Q: The target is a thioredoxin from Eleusine coracana subsp. coracana: MLRISFRASVMAAGIADEKKPAVFYYTAVWCGPCRAIAPVISKLSDMYPSIPVYKVDIDMDGLGSKLGPLKIFSVPTFHFYHKGEKASEVVGADVKKLEAAMENLHK

The starting design is an 84-residue minibinder: QRKLELFKKYKEKYKKAVEEGNRKEAEKYLRNILYVKYYYGSGGDFSEEDKELIRERAKMAAYQMLNSFNPEEIVEILKKVVLQ

The predicted pose of the binder on its target:
Amino acid sequence: MLRISFRASVMAAGIADEKKPAVFYYTAVWCGPCRAIAPVISKLSDMYPSIPVYKVDIDMDGLGSKLGPLKIFSVPTFHFYHKGEKASEVVGADVKKLEAAMENLHK
Amino acid sequence: QRKLELFKKYKEKYKKAVEEGNRKEAEKYLRNILYVKYYYGSGGDFSEEDKELIRERAKMAAYQMLNSFNPEEIVEILKKVVLQ
């Protein structure tokens, strides 16, 4: 299920609370590759309804200082969390890597 | 407030640079707008390492905007980015 997160504190709480997997999808309105991959993200979110996908707009206020420690230098960037820990990441609009990462996270 | 004063200043300079066809100045002020957004949008107290990351992000965003959008589209994007 695709969800929109507007706060870093919600992201941290979701990560810390999780025995469940989660995906954080970092994007921006000006990101051409993000628009191109959006249908794939929507399809993957529907295919794996037990895995929340949080869409995080890097231009939202309150995120700037967090994006450095999270190592978000470009968009799109995807962080895959399992059991409260970052299990993998995908940088860029790489459909094959996204599909593999979602399948591995689902297991 | 310092953030609002900087936004107003750089937005005016950006628009003027666009009107004058000065691409280098337009890019410069677009980067400044994005830096102010990222810096002050999170409280404005960053290490020098984190400031450099914010500068690189602003540079990348400005570059993508200028290479993907015309000036009118960029103004609309800035409304969305600044108004959040």
């Amino acid at each position: 299920m695709l969800r929109i997160s507007f706060r870093a504190s919600v992201m941290a709480a979701g990560i810390a609370d999780e025995k469940k997997p989660a995906v954080f999808y970092y994007t921006a309105v000006w990101c051409g590759p993000c628009r191109a991959i959006a249908p794939v993200i929507s399809k993957l979110s529907d295919m794996y309804p037990s895995i929340p996908v949080y869409k995080v707009d890097i231009d939202m206020d309150g995120l700037g200082s967090k994006l450095g420690p999270l190592k978000i230098f470009s968009v799109p960037t995807f962080h895959f969390y399992h059991k409260g820990e970052k299990a993998s990441e995908v940088v860029g609009a790489d459909v094959k890597k996204l599909e593999a990462a979602m399948e591995n996270l689902h297991k | 407030q310092r953030k609002l004063e900087l936004f107003k200043k750089y937005k005016e300079k950006y628009k003027k640079a666009v009107e004058e066809g000065n691409r280098k100045e337009a890019e410069k002020y677009l980067r400044n707008i994005l830096y102010v957004k990222y810096y002050y949008g999170s409280g404005g107290d960053f290490s020098e390492e984190d400031k450099e990351l914010i500068r690189e992000r602003a540079k990348m965003a400005a570059y993508q905007m200028l290479n993907s959008f015309n000036p009118e589209e960029i103004v609309e994007i800035l409304k969305k980015v600044v108004l959040q």

How does it sit?

A: All structures and binding changes here come from computer prediction, not measurement. The binder's second helix lies along the target's Asp59 to Gly64, and its third reaches the target's Ile72, Phe73 and Ser74. The binder's Met60, Ala61, Gln64, Met65, Phe69 and Ile77 gather around the target's Trp30. This design is the first reference, and a variant replaces the reference only by improving on it.

Q: The first trial is F69W+I77A+Q84A. The binder's Phe69 and Ile77 touch the target's Trp30, and Gln84 touches the target's Met60. True or false: the variant is predicted to bind less tightly than the reference.

A: True. No reliable bound arrangement emerges. The alanines may strip away useful packing, but the three effects cannot be separated here.

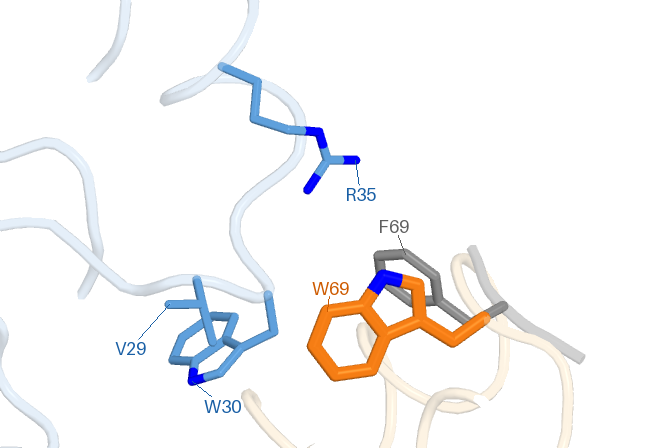
F69W, overlaid on the earlier pose near the target's Val29, Trp30 and Arg35, with the old side chain gray, the new one orange and target residues blue. Dashes in these pictures mark polar contacts in a single prediction; the text counts only contacts that most of the models share.

Q: M60T changes a binder methionine resting on the target's Trp30 and Ser74. Is this variant a weaker or stronger partner?

A: Apparently neither, in the prediction, so the reference stays. Thr60 only grazes the target's Phe73, while the binder's Leu53 picks up the target's Lys71. Methionine's long reach seems dispensable.

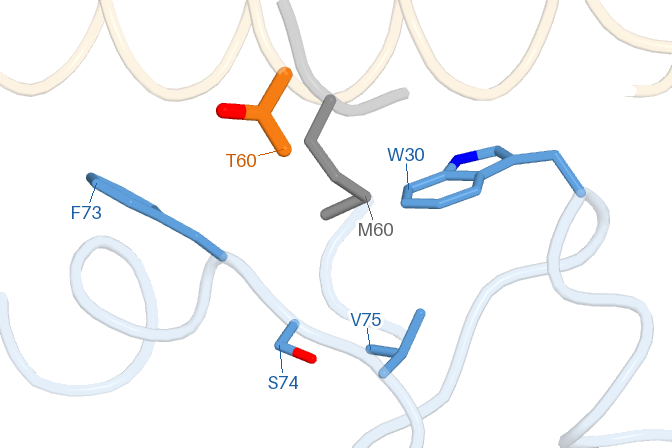
M60T beside the target's Trp30, Phe73, Ser74 and Val75.

Q: In S42A+L53K+Q64R, Ser42 hydrogen-bonds to the target's Gly64 backbone, Leu53 meets its Phe73, and Gln64 meets its Trp30. Would you expect this to help the binder engage?

A: No, it should hinder engagement, and the binder's placement becomes uncertain. Losing the serine hydroxyl or putting charges against aromatic rings could each contribute.

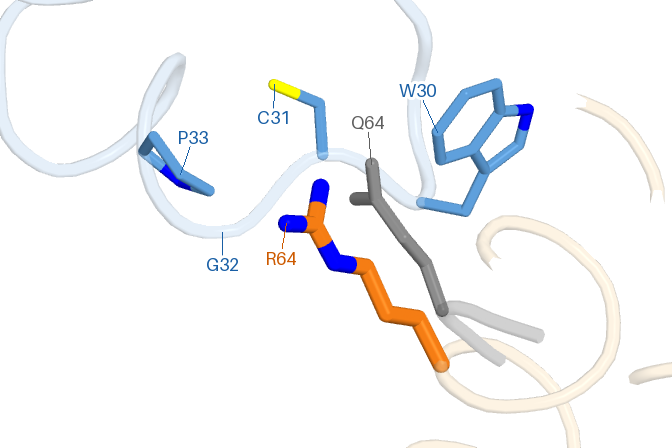
Q64R near the target's Trp30, Cys31, Gly32 and Pro33.

Q: K3H+S42D+M65K also changes Ser42, along with Lys3, which brushes the target's Asp61, and Met65, which lies against its Trp30. Would binding be weaker or stronger?

A: Weaker, the prediction suggests, with no settled pose. Aspartate normally cannot donate serine's hydrogen bond, and lysine brings charge to a hydrophobic contact, though neither is tested alone.

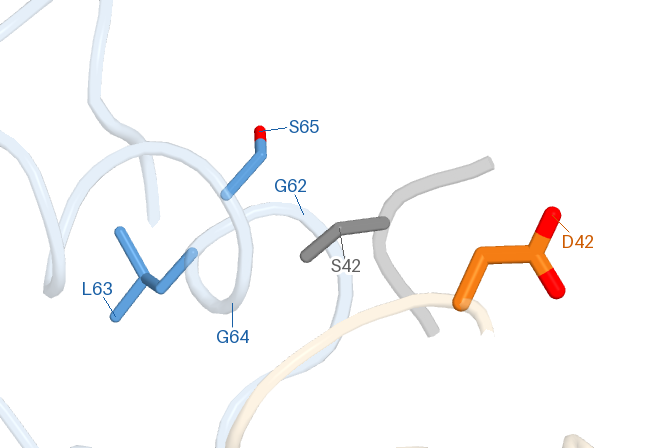
S42D, overlaid on the earlier pose, by the target's Gly62 to Ser65.

Q: Could S42F alone, replacing that serine against the target's Gly64, weaken the interaction?

A: Yes, it is predicted to, and no dependable complex forms. Phenylalanine is bulky and has no hydroxyl. Together with the alanine and aspartate variants, this suggests that the spot suits a small hydrogen-bond donor.

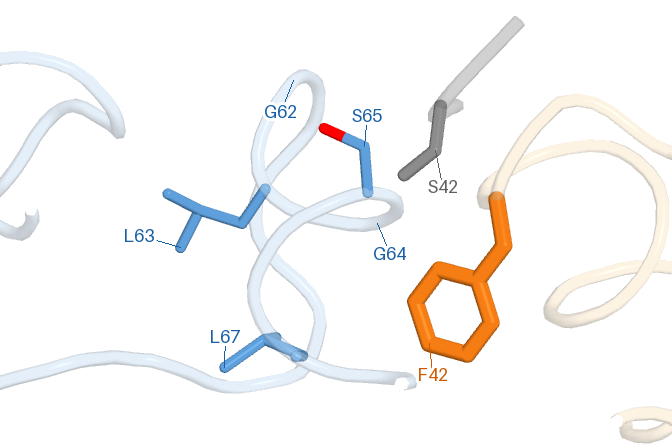
S42F near the target's Gly62, Gly64, Ser65 and Leu67.

Q: Next is Y38N+R57L+Q64Y+Q84W. Tyr38 hydrogen-bonds to the target's Asp59 and Arg57 to its Ile72 backbone, while Gln64 touches its Trp30 and Gln84 its Met60. True or false: this would boost predicted affinity.

A: False; computed affinity goes down and the pose is unresolved. Asparagine may be too short to stand in for tyrosine, but any of the four could be responsible.

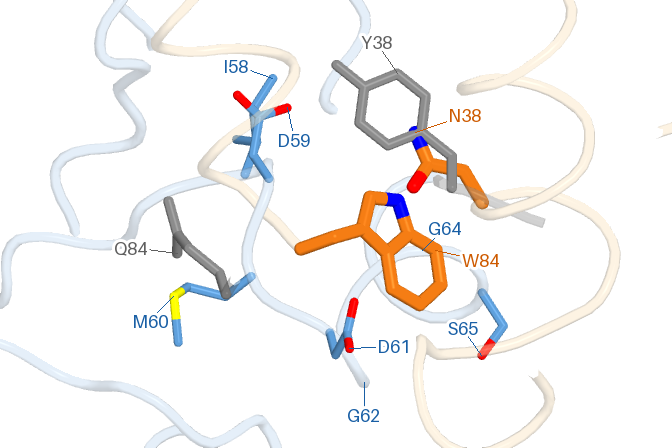
Y38N and Q84W, overlaid on the earlier pose, near the target's Asp59, Met60 and Asp61.

Q: V81E replaces a binder valine that leans on the target's Asp59. True or false: the variant is modelled as binding less tightly.

A: True, and it finds no convincing placement. A glutamate there would bring two negative charges together, so repulsion is a likely cause.

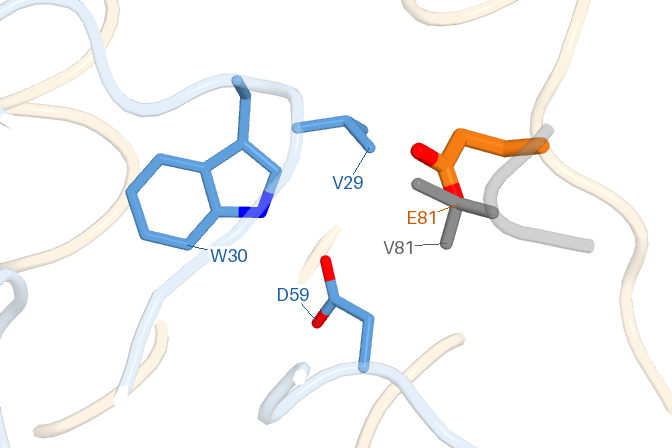
V81E beside the target's Val29, Trp30 and Asp59.

Q: R57S changes only the arginine bonded to the target's Ile72 backbone. Is this a weaker or stronger partner?

A: Weaker, it appears from the prediction, which yields no firm pose. Serine is probably too small to span the gap or cover the surface that arginine does.

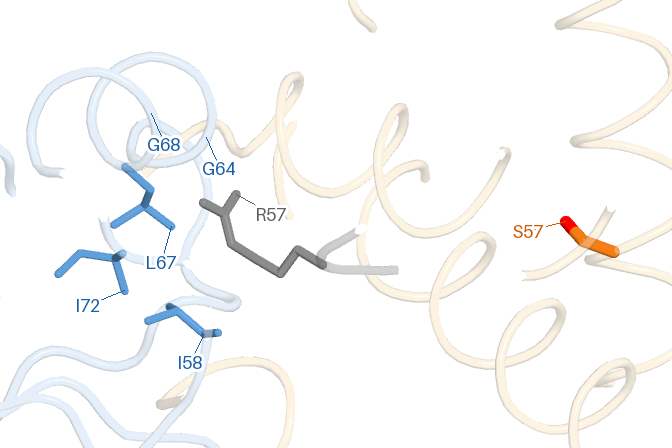
R57S, overlaid on the earlier pose, near the target's Ile58, Leu67 and Ile72.

Q: Take K37V+Q64W+M65V+Q84R. Lys37 bonds to the target's Asp59 backbone and forms a salt bridge with its Asp61. Gln64 and Met65 touch its Trp30, and Gln84 its Met60. Should this help engagement?

A: No, it is expected to hinder it, leaving the docking unclear. Valine cannot make lysine's polar contacts, and the pocket for the target's Trp30 is reshaped at the same time, so the cause stays open.

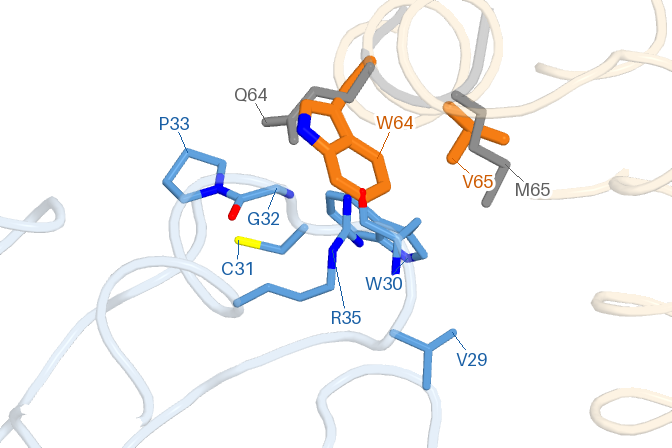
Q64W and M65V, overlaid on the earlier pose, around the target's Trp30, Cys31 and Gly32.

Q: In D50P+I77M+Q84F, Asp50 skims the target's Pro69, Ile77 contacts its Trp30, and Gln84 its Met60. Would the variant bind more weakly or more strongly?

A: More weakly, most likely, and the predicted pose is unreliable. Proline might disturb the binder's third helix, or the other two side chains might fit poorly.

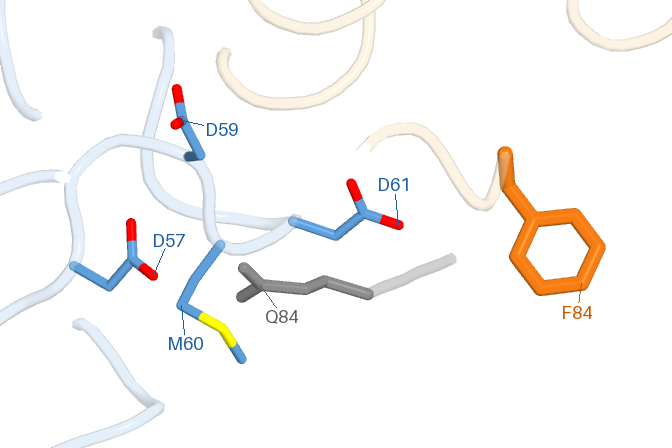
Q84F near the target's Asp57, Asp59, Met60 and Asp61.

Q: R57K+Q64H+I77K+Q84F alters the arginine at the target's Ile72, two neighbors of its Trp30, and the glutamine at its Met60. Could it weaken the interaction?

A: Yes, weakening is predicted, without a clear bound position. Lysine keeps the charge at position 57 but not the shape, and at 77 it puts charge into hydrophobic packing. No single mutation can be blamed.

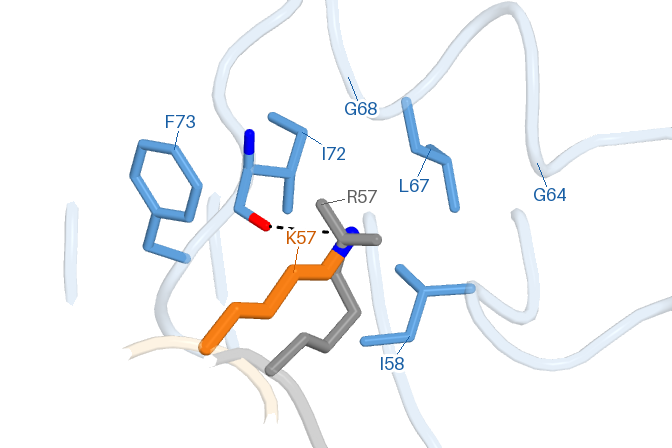
R57K near the target's Ile58, Leu67, Ile72 and Phe73.

Q: F69W by itself enlarges a binder ring lying on the target's Trp30. True or false: it would raise predicted affinity.

A: True, computed affinity goes up, and this becomes the reference. Trp69 still lies on the target's Trp30, now hydrogen-bonds to that residue's backbone, and reaches the target's Arg35. The binder's Gln64 also gains a bond to the target's Val75 backbone. Tryptophan's broader ring and its NH donor plausibly explain the gain. The first trial's loss therefore seems to involve I77A, Q84A or both.

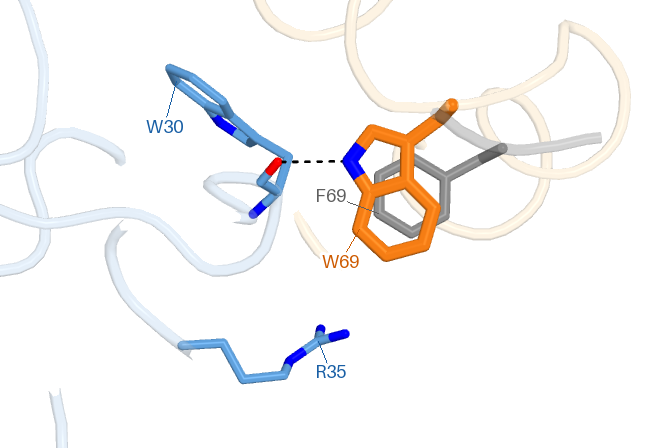
F69W beside the target's Trp30 and Arg35.

Q: G41A adds a methyl group where the binder's Gly41 shares a backbone hydrogen bond with the target's Gly62. True or false: it is predicted to bind less tightly than the new reference.

A: True, and the pose is no longer well defined. In this arrangement the backbones may come too close to admit a methyl group.

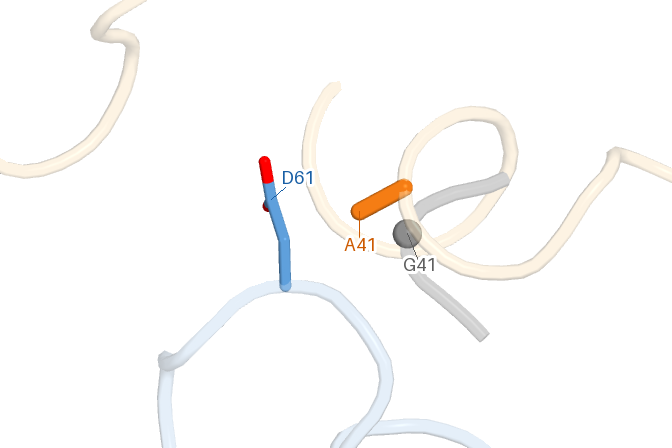
G41A near the target's Asp61.

Q: Next comes L34M+L53V+M60N. Leu34 has no lasting target contact, Leu53 touches the target's Phe73, and Met60 now rests on its Phe73 and Ser74. A weaker or stronger partner?

A: Much stronger, by the prediction, and all three mutations enter the reference. Asn60 keeps the target's Ser74 and hydrogen-bonds to its Val75 backbone. Val53 touches its Lys71 and Phe73, and Met34 grazes its Trp30 and Asp59. The binder's Arg57 leaves the target's Leu67 but gains its Ile58 and a backbone-to-backbone bond with its Phe73, while the binder's Gln64 adds the target's Cys31. Shorter side chains may let the helix settle closer, with asparagine satisfying exposed backbone in a way threonine did not, but the credit is shared.

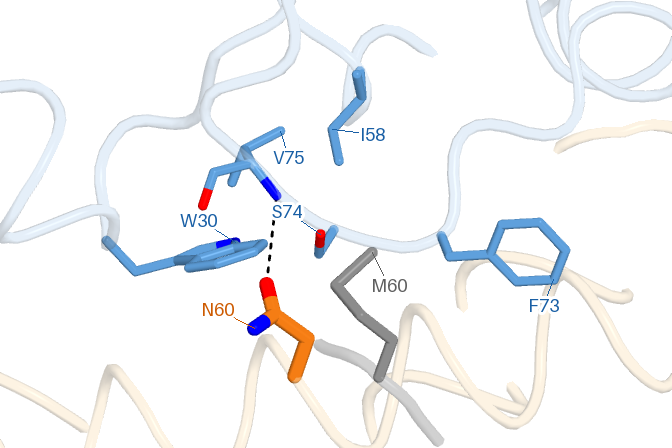
M60N near the target's Trp30, Phe73, Ser74 and Val75.

Q: Consider G41A+E56K+R57I+S68N. Gly41 now only brushes the target's Gly62, and Ser68 its Gly32. Glu56 lies on its Phe73, and Arg57 contacts its Ile58, Ile72 and Phe73. Would you expect this to help?

A: Yes, it is predicted to help, and all four are carried forward. Ile57 gives up the bond to the target's Ile72, but keeps the backbone bond with its Phe73 and nestles against its Ile58, Phe73 and Ser74. Lys56 stays on that Phe73, Ala41 skims the target's Gly64 and Ser65, and Asn68 skims its Trp30 to Pro33.

Elsewhere, the binder's Tyr38 gains the target's Leu67, and its Asp50 and Val53 gain the target's Gly68. The binder's Lys37 and Gln84 lose their bonds to the target's Asp61, and its Ser42 loses packing on the target's Gly64.

Isoleucine plausibly fills a hydrophobic patch that serine could not, though it is not tested alone and leucine appeared in a losing set. Alanine may be tolerated at 41 because the close backbone contact had already loosened.

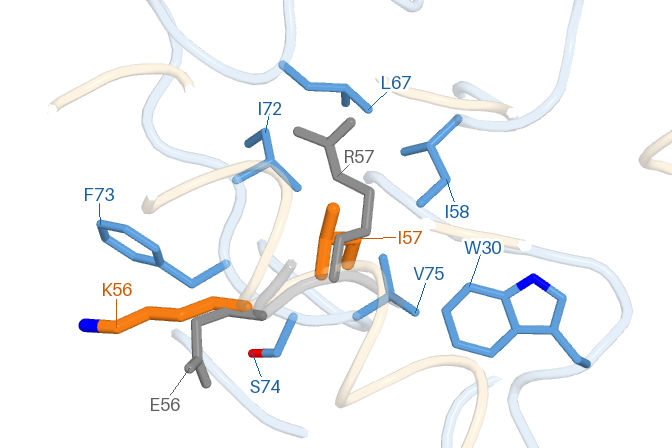
R57I and E56K near the target's Ile58, Ile72, Phe73 and Ser74.

Q: In A41Q+Q64L+Q84P, Ala41 lightly touches the target's Gly64 and Ser65, and Gln84 its Asp59. Gln64 sits against its Trp30 and Cys31 and bonds to its Gly32 and Val75 backbones. Weaker binding or stronger?

A: Far weaker in the prediction, with no trustworthy pose. Leucine cannot make glutamine's hydrogen bonds, a plausible cause, though crowding at 41 or the proline may contribute.

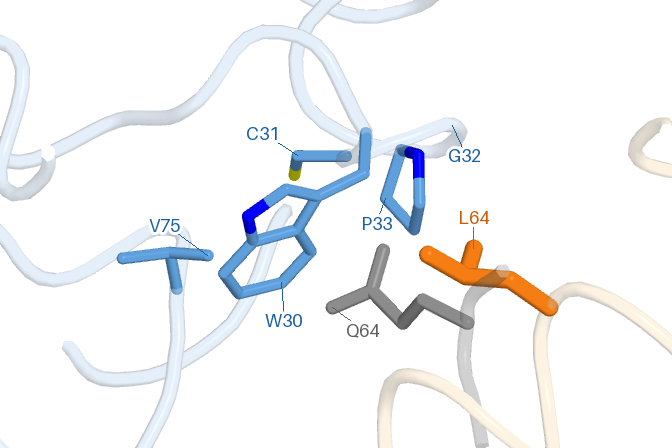
Q64L, overlaid on the earlier pose, near the target's Trp30, Cys31, Gly32 and Val75.

Q: K11L+K24E+L66V changes binder residues that make no consistent contact with the target. Could it weaken the interaction?

A: Unlikely; predicted binding stays similar, and the reference is unchanged. The replacements also stay clear of the target, which probably explains it.

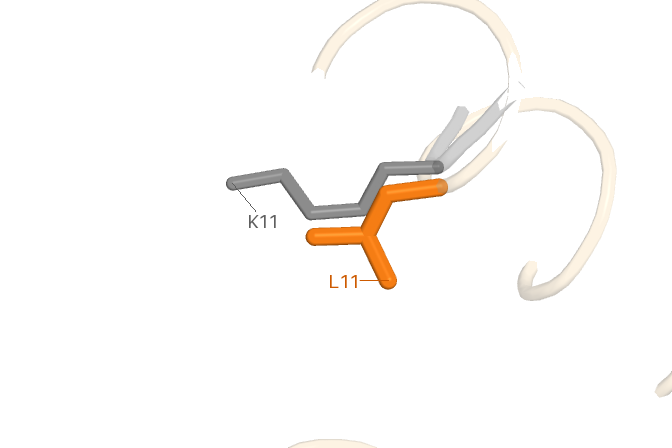
K11L, with no target residue close enough to draw.

Q: Which design comes out best overall?

A: The one carrying L34M+G41A+L53V+E56K+R57I+M60N+S68N+F69W: QRKLELFKKYKEKYKKAVEEGNRKEAEKYLRNIMYVKYYYASGGDFSEEDKEVIRKIAKNAAYQMLNNWNPEEIVEILKKVVLQ

Its interface is modelled with confidence, and it is predicted to bind far better than the starting design.

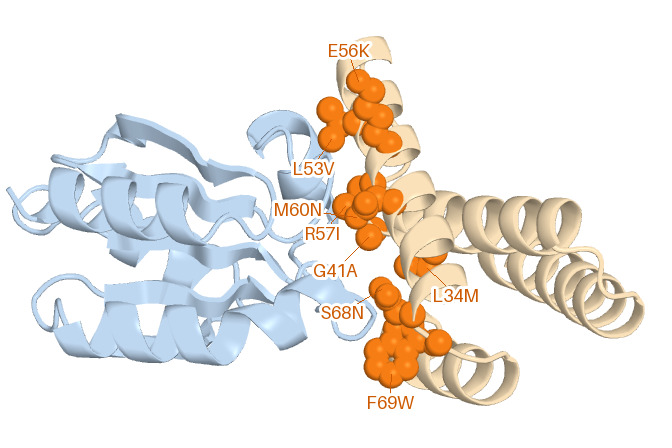
The whole final complex, with the target pale blue, the binder pale orange and side chains that differ from the start as orange spheres.

Q: What does this target want from a binder?

A: The predictions favor enclosing the target's Trp30 with the binder's Ala61, Met65, Ile77 and Trp69, whose ring can also donate a hydrogen bond. They favor amides at binder positions 60 and 64 to meet the target's backbone at Val75 and Gly32. Around the target's Phe73, they favor the branched hydrophobic Val53 and Ile57, flanked by Lys56, with the binder's Glu49 pairing with the target's Lys71. Much of this evidence comes from grouped mutations.

At the target's Asp59, they favor keeping the binder's hydrogen-bonding Lys37 and Tyr38 and its uncharged Val81, with Ser42 bonding to the target's Gly64 and a small residue at 41. They disfavor a negative charge at 81, bulk at 42 and serine at 57. Less certainly, they also disfavor replacing Gln64 or putting charges into the pocket around the target's Trp30.